Aromatic rings and long, positively charged side chains make an awkward surface to bind. The rings need close nonpolar packing, while the charges and any exposed backbone need polar partners to replace the water they lose. The target here, a PadR family transcriptional regulator, carried both kinds of side chain, and the binder was a nanobody.

Target sequence: MITRSLATATLRPMVLALLDGRPEYGYQIIARIRKLSGGEIDWTTGTLYPFLHGLENEGLVESFWQAAESAPRRKYYRLTPAGERALEAERTQWQQVHAMLAPLFAGGR

Starting nanobody: QVQLQESGGGLVQAGGSLRLSCAVSGITFSNAILYWYRQAPGKQRELVAIIDPSGDTDYADSAKGRFTISRDNTKNTVYLQMDNLKPEDTAVYYCNAEDIDGDYWGQGTQVTVSS

Folding the sequences together gives this model.
């Protein structure tokens, strides 16, 4: 379990990564964030949808309305090509953070 | 206790307008996805309009261009403005709110459009 402040710092790369490979709808995104954060982040749709709207305004995600059989029409999100590039940039940055910290944690030598 | 209360239905002549309201209590309204459905006699309930927490909307084909869904988070109320009404719009209209915890329905309000 990571601290709330660290989990908050990872929200942008976490959301981009959750949308990689398949579209997701809001409640599924909330559930996955809660699970990945060990319960430290428990977003509502009132927080999530404006966050996703911001990413959409940046051109990183796009949305569409889709009905499943016997289910209400829901709004799904997926990465754009620019969003895929942003995710790769986020991945690189977090790899660099790990590379800086790992030798220090291994004994301070 | 979640409560949804529709109002604004009634009898109107074809070509007229009505504004439906639905007051919502017992949930955090700003988090909810709000829907209007309708059910005509002998037919299945059908979607009319959706508005999400960010204010983005979607409509059934039968409603596009004539109906407008809106929300007022300060009054915990969702609206359906219905213009250029036709006799085929006659139905019971239902307010529906969805949040992460559940799916909640109003009792419905009758709209009758006379030719």
């Amino acid at each position: 379990m990571i601290t709330r402040s660290l989990a908050t710092a990872t929200l942008r790369p976490m959301v981009l990564a959750l949308l990689d490979g398949r579209p997701e709808y809001g409640y599924q995104i909330i559930a996955r964030i809660r699970k990945l954060s060990g319960g430290e982040i428990d977003w509502t749709t009132g927080t999530l949808y404006p966050f996703l709207h911001g990413l959409e305004n940046e051109g990183l995600v796009e949305s569409f309305w889709q009905a499943a059989e016997s289910a209400p029409r829901r709004k799904y999100y997926r990465l754009t090509p620019a969003g895929e590039r942003a995710l790769e940039a986020e991945r690189t940055q977090w790899q660099q953070v790990h590379a800086m910290l790992a030798p220090l944690f291994a004994g301070g030598r | 206790q979640v409560q949804l209360q529709e109002s604004g239905g009634g009898l109107v002549q074809a070509g007229g307008s009505l504004r439906l309201s639905c007051a919502v209590s017992g949930i955090t309204f700003s988090n909810a996805i709000l829907y209007w459905y309708r059910q005509a006699p002998g037919k299945q309930r059908e979607l009319v309009a959706i508005i999400d927490p960010s204010g983005d909307t979607d409509y059934a084909d039968s409603a596009k261009g004539r109906f407008t869904i809106s929300r007022d988070n300060t009054k915990n109320t969702v609206y359906l403005q219905m213009d250029n009404l036709k006799p085929e719009d006659t139905a019971v209209y239902y307010c529906n709110a969805e949040d992460i915890d559940g799916d909640y329905w109003g009792q419905g309000t009758q709209v009758t459009v006379s030719s």

Numbering runs sequentially along each chain, without an antibody numbering scheme, and every mutation is in the nanobody. All structures and effects came from comparing computed models of the complex, and none was measured. The starting nanobody, the first lead, had no reliable binding pose.

## Design 1

I50F + D99P put an aromatic ring in CDR2 and a rigid proline in CDR3, replacing residues with no assignable contacts. The pair was predicted to impair binding. Its pose was also uncertain, so the structures offered no explanation.

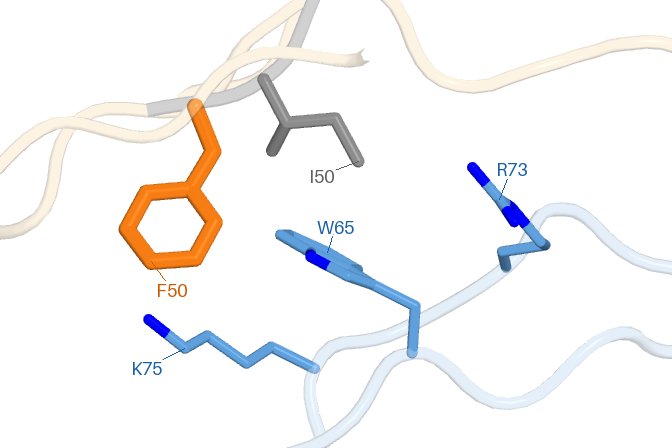
I50F near target Trp65, Arg73 and Lys75, with the old side chain in gray, the new one in orange and target residues in blue. Dashes in these pictures mark polar contacts in a single prediction; the description keeps to bonds found in a majority of the models.

## Design 2

Y35W + D58I enlarged a CDR1 ring and swapped a CDR2 acid for a branched hydrocarbon. Neither original residue had a known partner. This design was expected to be a weaker binder than the start, and the added hydrophobic surface brought no dependable pose.

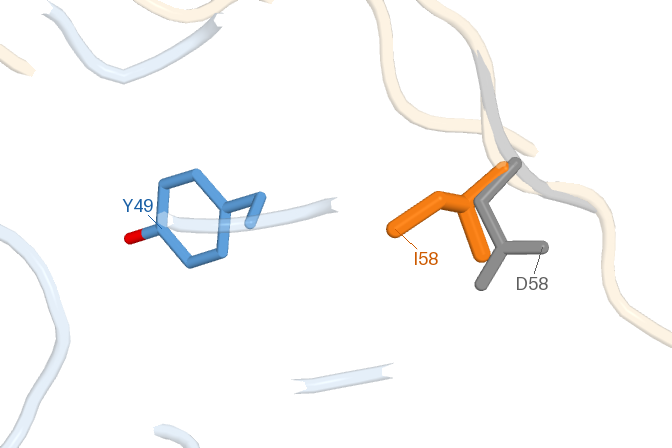
D58I with target Tyr49, the old binder laid onto the new pose.

## Design 3

Y35E + D58N took the same unplaced positions in a polar direction, adding a charge at 35 and removing one at 58. Binding was predicted to suffer. With the complex still undefined, neither mutation could be singled out.

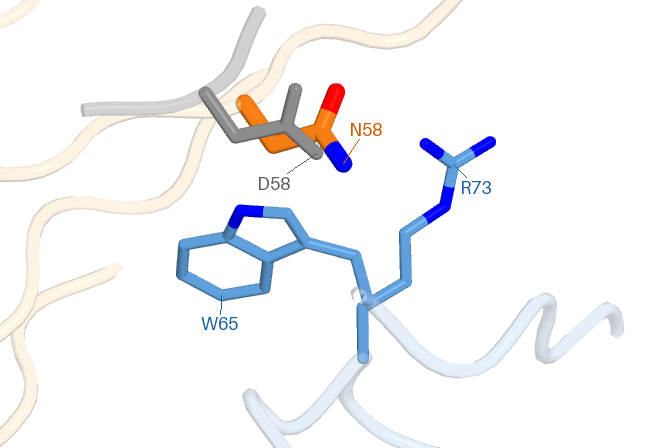
D58N beside target Trp65 and Arg73.

## Design 4

S54L + D58E lengthened two CDR2 side chains that had no established contacts, keeping the negative charge at 58. A weaker binder was the expected result, and no trustworthy pose emerged to show why.

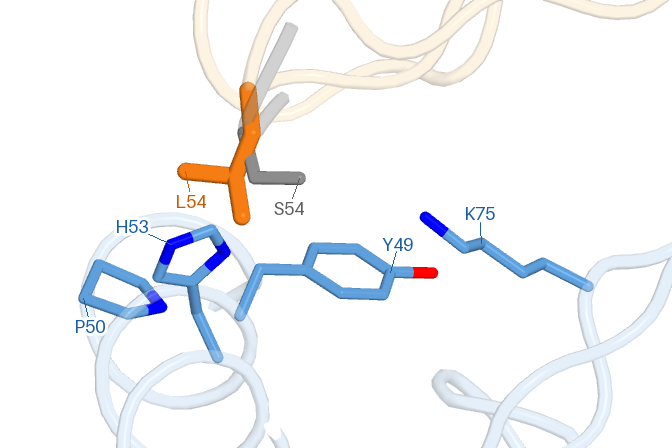
S54L among target Tyr49, Pro50, His53 and Lys75.

## Design 5

T28I + P53D removed a hydroxyl from CDR1 and exchanged a CDR2 proline for an acid. What the old residues touched was unknown. The mutations were predicted to impair binding. Losing proline can loosen a loop, but the uncertain pose left that a guess.

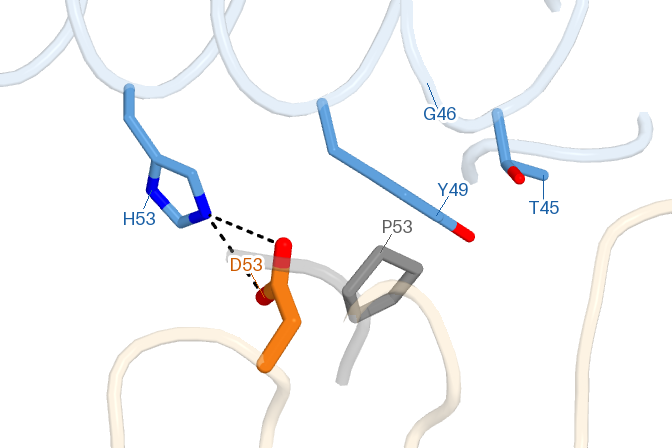
P53D with target Thr45, Gly46, Tyr49 and His53.

## Design 6

D52I + P53T replaced neighboring CDR2 residues, both without defined partners, with beta-branched ones. The nanobody was expected to be a weaker binder for it, and again could not be placed reliably on the target.

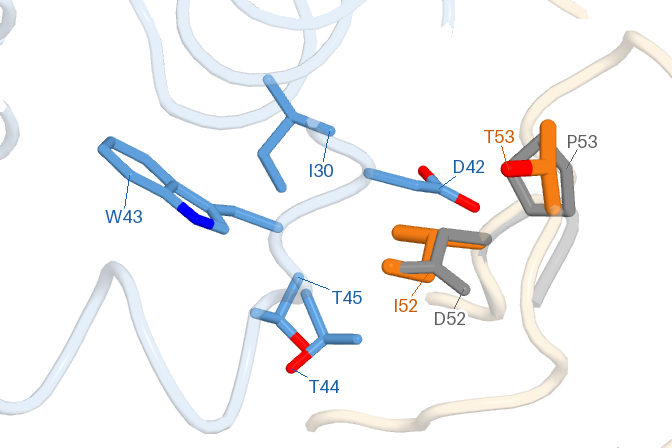
D52I + P53T near target Ile30, Asp42, Trp43, Thr44 and Thr45, the old binder laid onto the new pose.

## Design 7

Y35L + D99S traded the CDR1 tyrosine for an aliphatic side chain and the CDR3 acid for a small hydroxyl. Neither had contacts to go on. The pair was predicted to impair binding, so the start remained the current lead. Like the earlier comparisons, this one rested on uncertain poses and said little about specific interactions.

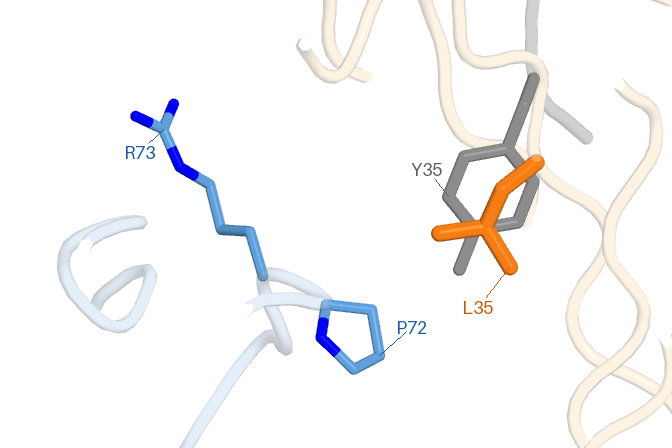
Y35L beside target Pro72 and Arg73.

## Design 8

I50V + D58W trimmed one CDR2 side chain and put a large indole in place of another, both previously without assignable contacts. The pair was predicted to improve binding and became the current lead.

A credible pose now appeared. Val50 packed against target Trp65, and Trp58 lay against target Trp65 and Arg73. An indole suits both an aromatic neighbor and the flat face of an arginine, and the shorter valine may have made room, although their contributions could not be separated.

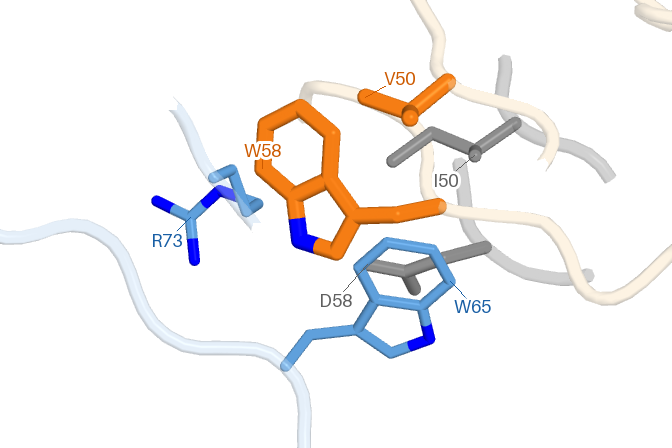
I50V + D58W with target Trp65 and Arg73.

## Design 9

N31Y + I33W brought large rings into CDR1. Asn31 had packed against and hydrogen-bonded to target Thr45, with its backbone bonded to target Tyr27, while Ile33 rested on that tyrosine. This design was expected to be a weaker binder than the current lead. The pose became unreliable, perhaps because the rings crowded a close-fitting loop and displaced its hydrogen bonds.

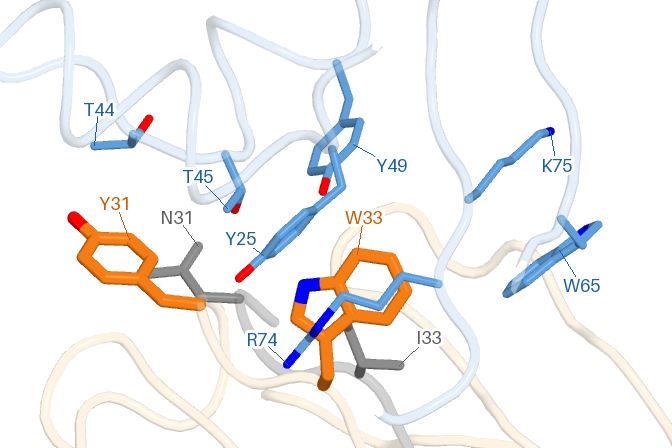
N31Y + I33W amid target Tyr25, Thr44, Thr45, Tyr49, Trp65, Arg74 and Lys75.

## Design 10

Y35G + D99R stripped away one side chain and reversed the charge of another. Tyr35 had packed on target Pro72 and hydrogen-bonded to the backbone of target Arg73, whereas Asp99 only grazed target Tyr27. The combination was predicted to impair binding severely, and no dependable pose remained. Glycine could replace neither of the tyrosine's roles, and a new positive charge may have suited this arginine-bearing target loop poorly.

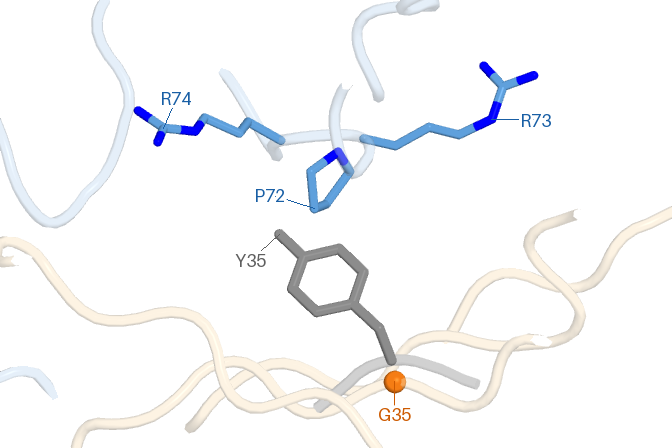
Y35G with target Pro72, Arg73 and Arg74.

## Design 11

D52W + W58M added an indole at one CDR2 position and removed it from another. Asp52 had touched target Trp65, and Trp58 had covered target Trp65 and Arg73. A much weaker binder was expected. The model lost its defined pose, possibly because tryptophan did not fit at 52, or because flexible methionine held that patch less well.

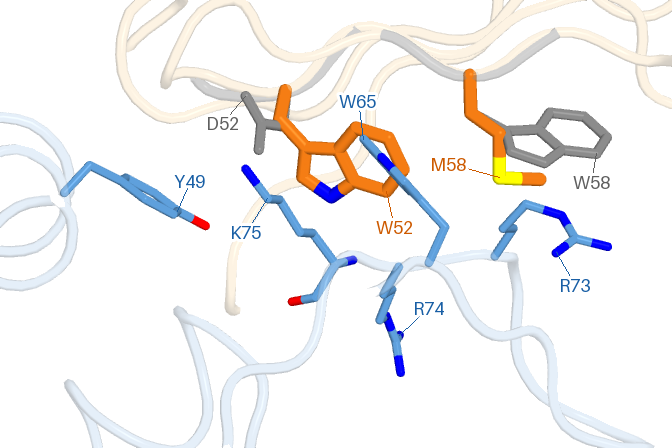
D52W + W58M laid onto the earlier design's pose, with target Tyr49, Trp65, Arg73, Arg74 and Lys75.

## Design 12

N31D + I33Q changed an amide to a similarly shaped acid and a hydrocarbon to an amide. Asn31 had engaged target Thr45 and Tyr27, and Ile33 had packed on the latter. The result was expected to be a stronger binder and took over as the current lead.

Asp31 kept the asparagine's contacts and added a hydrogen bond to the backbone of target Thr45. Gln33 bonded to the backbone of target Arg73, and through its own backbone to target Tyr27. Set against design 9, this suggested that these positions favored polar partners over bulk, though both mutations shared the credit.

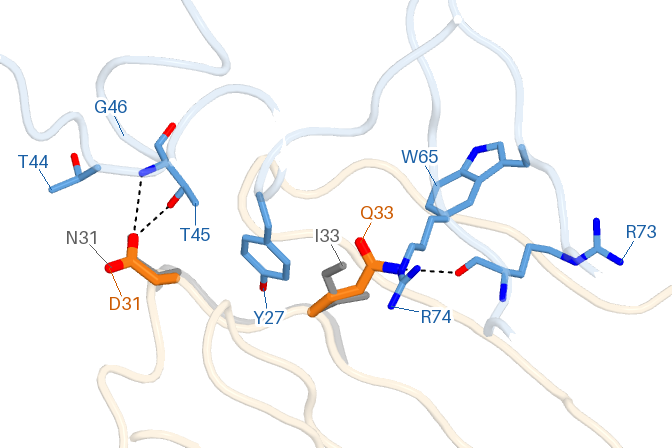
N31D + I33Q among target Tyr27, Thr44, Thr45, Gly46, Trp65, Arg73 and Arg74.

## Design 13

Y35T + D56N shortened the residue that met target Pro72 and the Arg73 backbone, and neutralized Asp56, which had packed against target Lys75 and formed a salt bridge with it. This was predicted to impair binding greatly. No reliable pose survived. Threonine probably lacked the tyrosine's reach and asparagine could not form the ion pair, so either loss might have mattered.

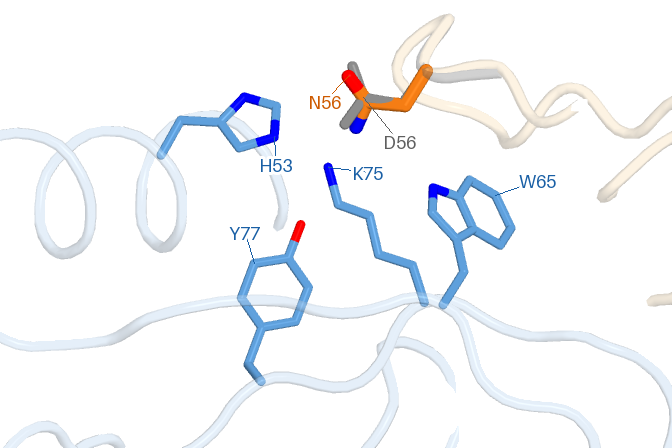
D56N laid onto the earlier design's pose, near target His53, Trp65, Lys75 and Tyr77.

## Design 14

S54R + D99L replaced a serine resting on target Tyr49 and an aspartate that brushed target Tyr27. The design was expected to be a far weaker binder, and its placement became uncertain. Arginine may have been too long for the serine's space, and the pair also made the nanobody more positive opposite a basic patch.

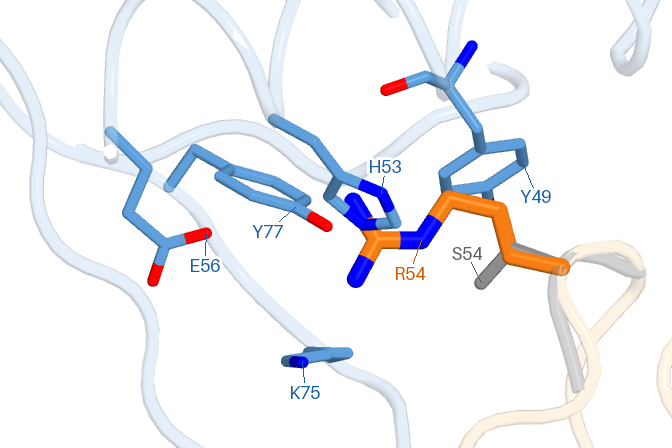
S54R laid onto the earlier design's pose, with target Tyr49, His53, Glu56, Lys75 and Tyr77.

## Design 15

Y35D + D99S put an acid where tyrosine had engaged target Pro72 and the Arg73 backbone, and removed the acid at the edge of target Tyr27. The pair was predicted to impair binding, although the pose held.

Asp35 made only glancing contact with target Pro72 and lost the hydrogen bond, while Ser99 stayed as marginal as its predecessor. New packing of binder Asp52 on target Trp65 and binder Glu98 on target Pro72 did not compensate. The missing tyrosine was the likelier cause.

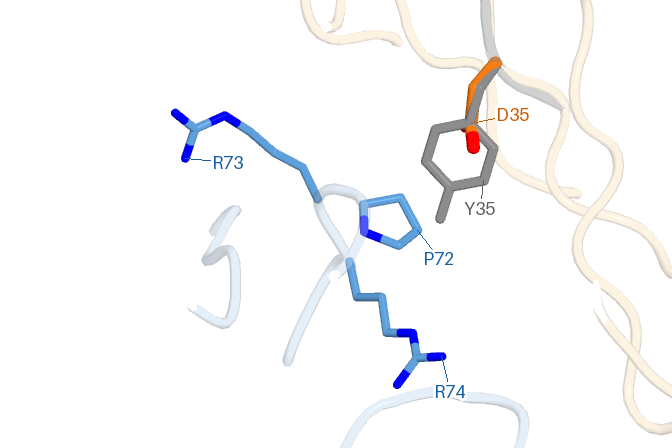
Y35D beside target Pro72, Arg73 and Arg74.

## Design 16

S30R + W58N lengthened a CDR1 residue that skimmed target Thr45 and shrank the indole lying on target Trp65 and Arg73. Binding was predicted to improve, and this became the current lead.

Arg30 remained peripheral. Asn58 kept both packing partners and added a hydrogen bond to target Arg73, as did the backbone of binder Tyr59. Binder Asp52 packed on target Trp65, while Asp31 lost its bond to the target Thr45 backbone. The compact amide plausibly let CDR2 settle closer, but an effect of Arg30 could not be excluded. Asn58 had also appeared in the unsuccessful design 3, so its context seemed to matter.

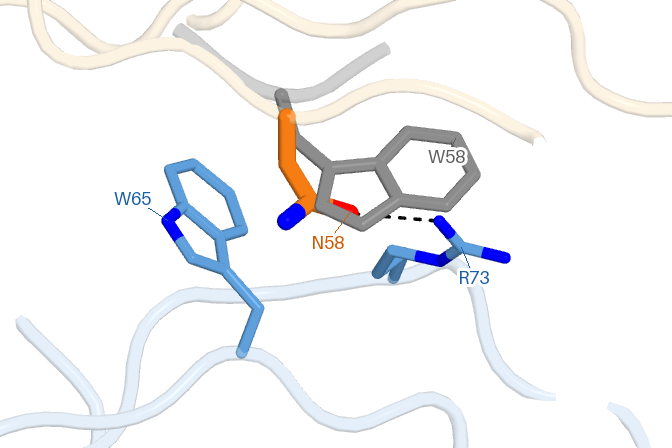
W58N with target Trp65 and Arg73.

## Design 17

N58H + Y59F altered adjacent residues that both hydrogen-bonded to target Arg73, Tyr59 through its backbone. Asn58 also packed on that arginine and on target Trp65. The expected result was a weaker binder.

His58 reproduced the asparagine's contacts, but Phe59 had no consistent contact with the target. Since phenylalanine has the same backbone as tyrosine, the loss was probably indirect, through a small shift caused by either mutation.

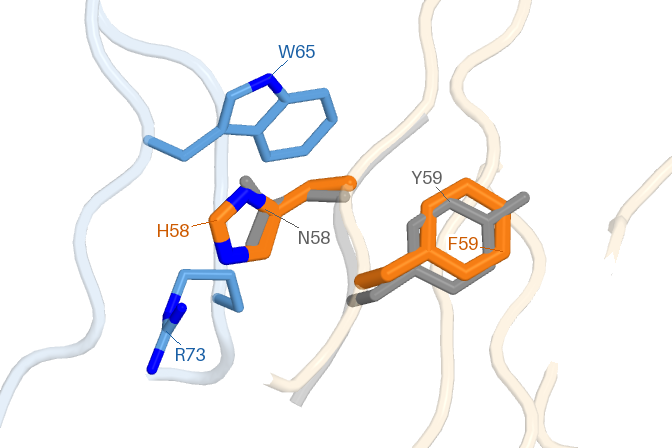
N58H + Y59F near target Trp65 and Arg73.

## Design 18

V50W + D99F placed large aromatics where valine had packed on target Trp65 and aspartate had lightly touched target Tyr27. The mutations were predicted to impair binding heavily, and the pose was no longer credible. Crowding at 50 would also fit the phenylalanine in design 1, but both designs removed Asp99 as well.

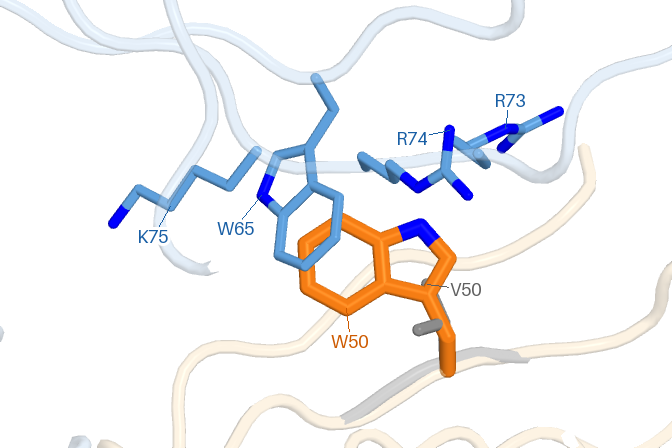
V50W laid onto the earlier design's pose, with target Trp65, Arg73, Arg74 and Lys75.

## What the target wanted

The best overall was design 16, carrying S30R + N31D + I33Q + I50V + D58N relative to the start. It was expected to be a much stronger binder than the starting nanobody, though its modelled interface was only moderately certain.

Final nanobody: QVQLQESGGGLVQAGGSLRLSCAVSGITFRDAQLYWYRQAPGKQRELVAVIDPSGDTNYADSAKGRFTISRDNTKNTVYLQMDNLKPEDTAVYYCNAEDIDGDYWGQGTQVTVSS

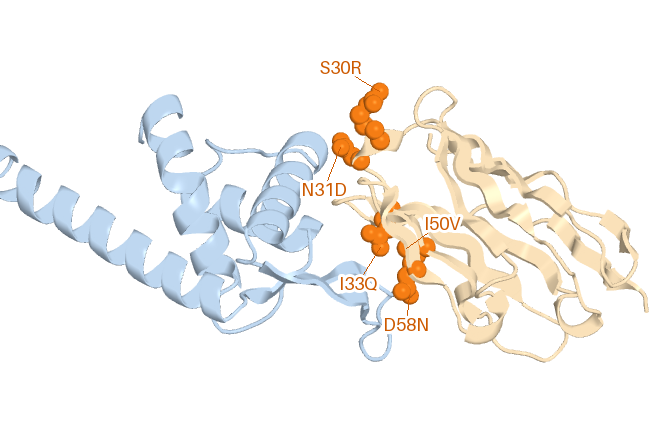
The whole final complex, with the target pale blue, the binder pale orange and side chains that differ from the start as orange spheres.

The predictions favored polar residues at the front of the CDR1 contact, with Asp31 against target Thr45 and Gln33 reaching the target Arg73 backbone, both also bonding to target Tyr27 through their own backbones. Position 35 appeared to need tyrosine's ring and hydroxyl for target Pro72 and Arg73. Every design that replaced it fared worse, though always with a second mutation.

In CDR2, the models favored compact side chains: Val50, Asp52 and Asn58 around target Trp65, and Pro53 and Ser54 against target Tyr49. Position 58 also accepted tryptophan, but did best in the design where its amide and the Tyr59 backbone bonded to target Arg73, which framework Leu47 also touched. Acids met the basic residues, Asp56 pairing with target Lys75 and Glu98 with target Arg74. In CDR3, Glu98 also engaged target Tyr27, and Ile100 packed on target Tyr27 and Ile30. Leu47, Glu98 and Ile100 were never mutated, so their importance was inferred from contacts alone.

With the caveat that mutations always came in pairs, the predictions argued against bulky residues at 31, 33, 50, 52 and 54, against neutralizing Asp56, and against replacing Asp99 despite its slight contact. They favored a close fit that supplied hydrogen bonds and opposite charges to the target's exposed loop and basic side chains.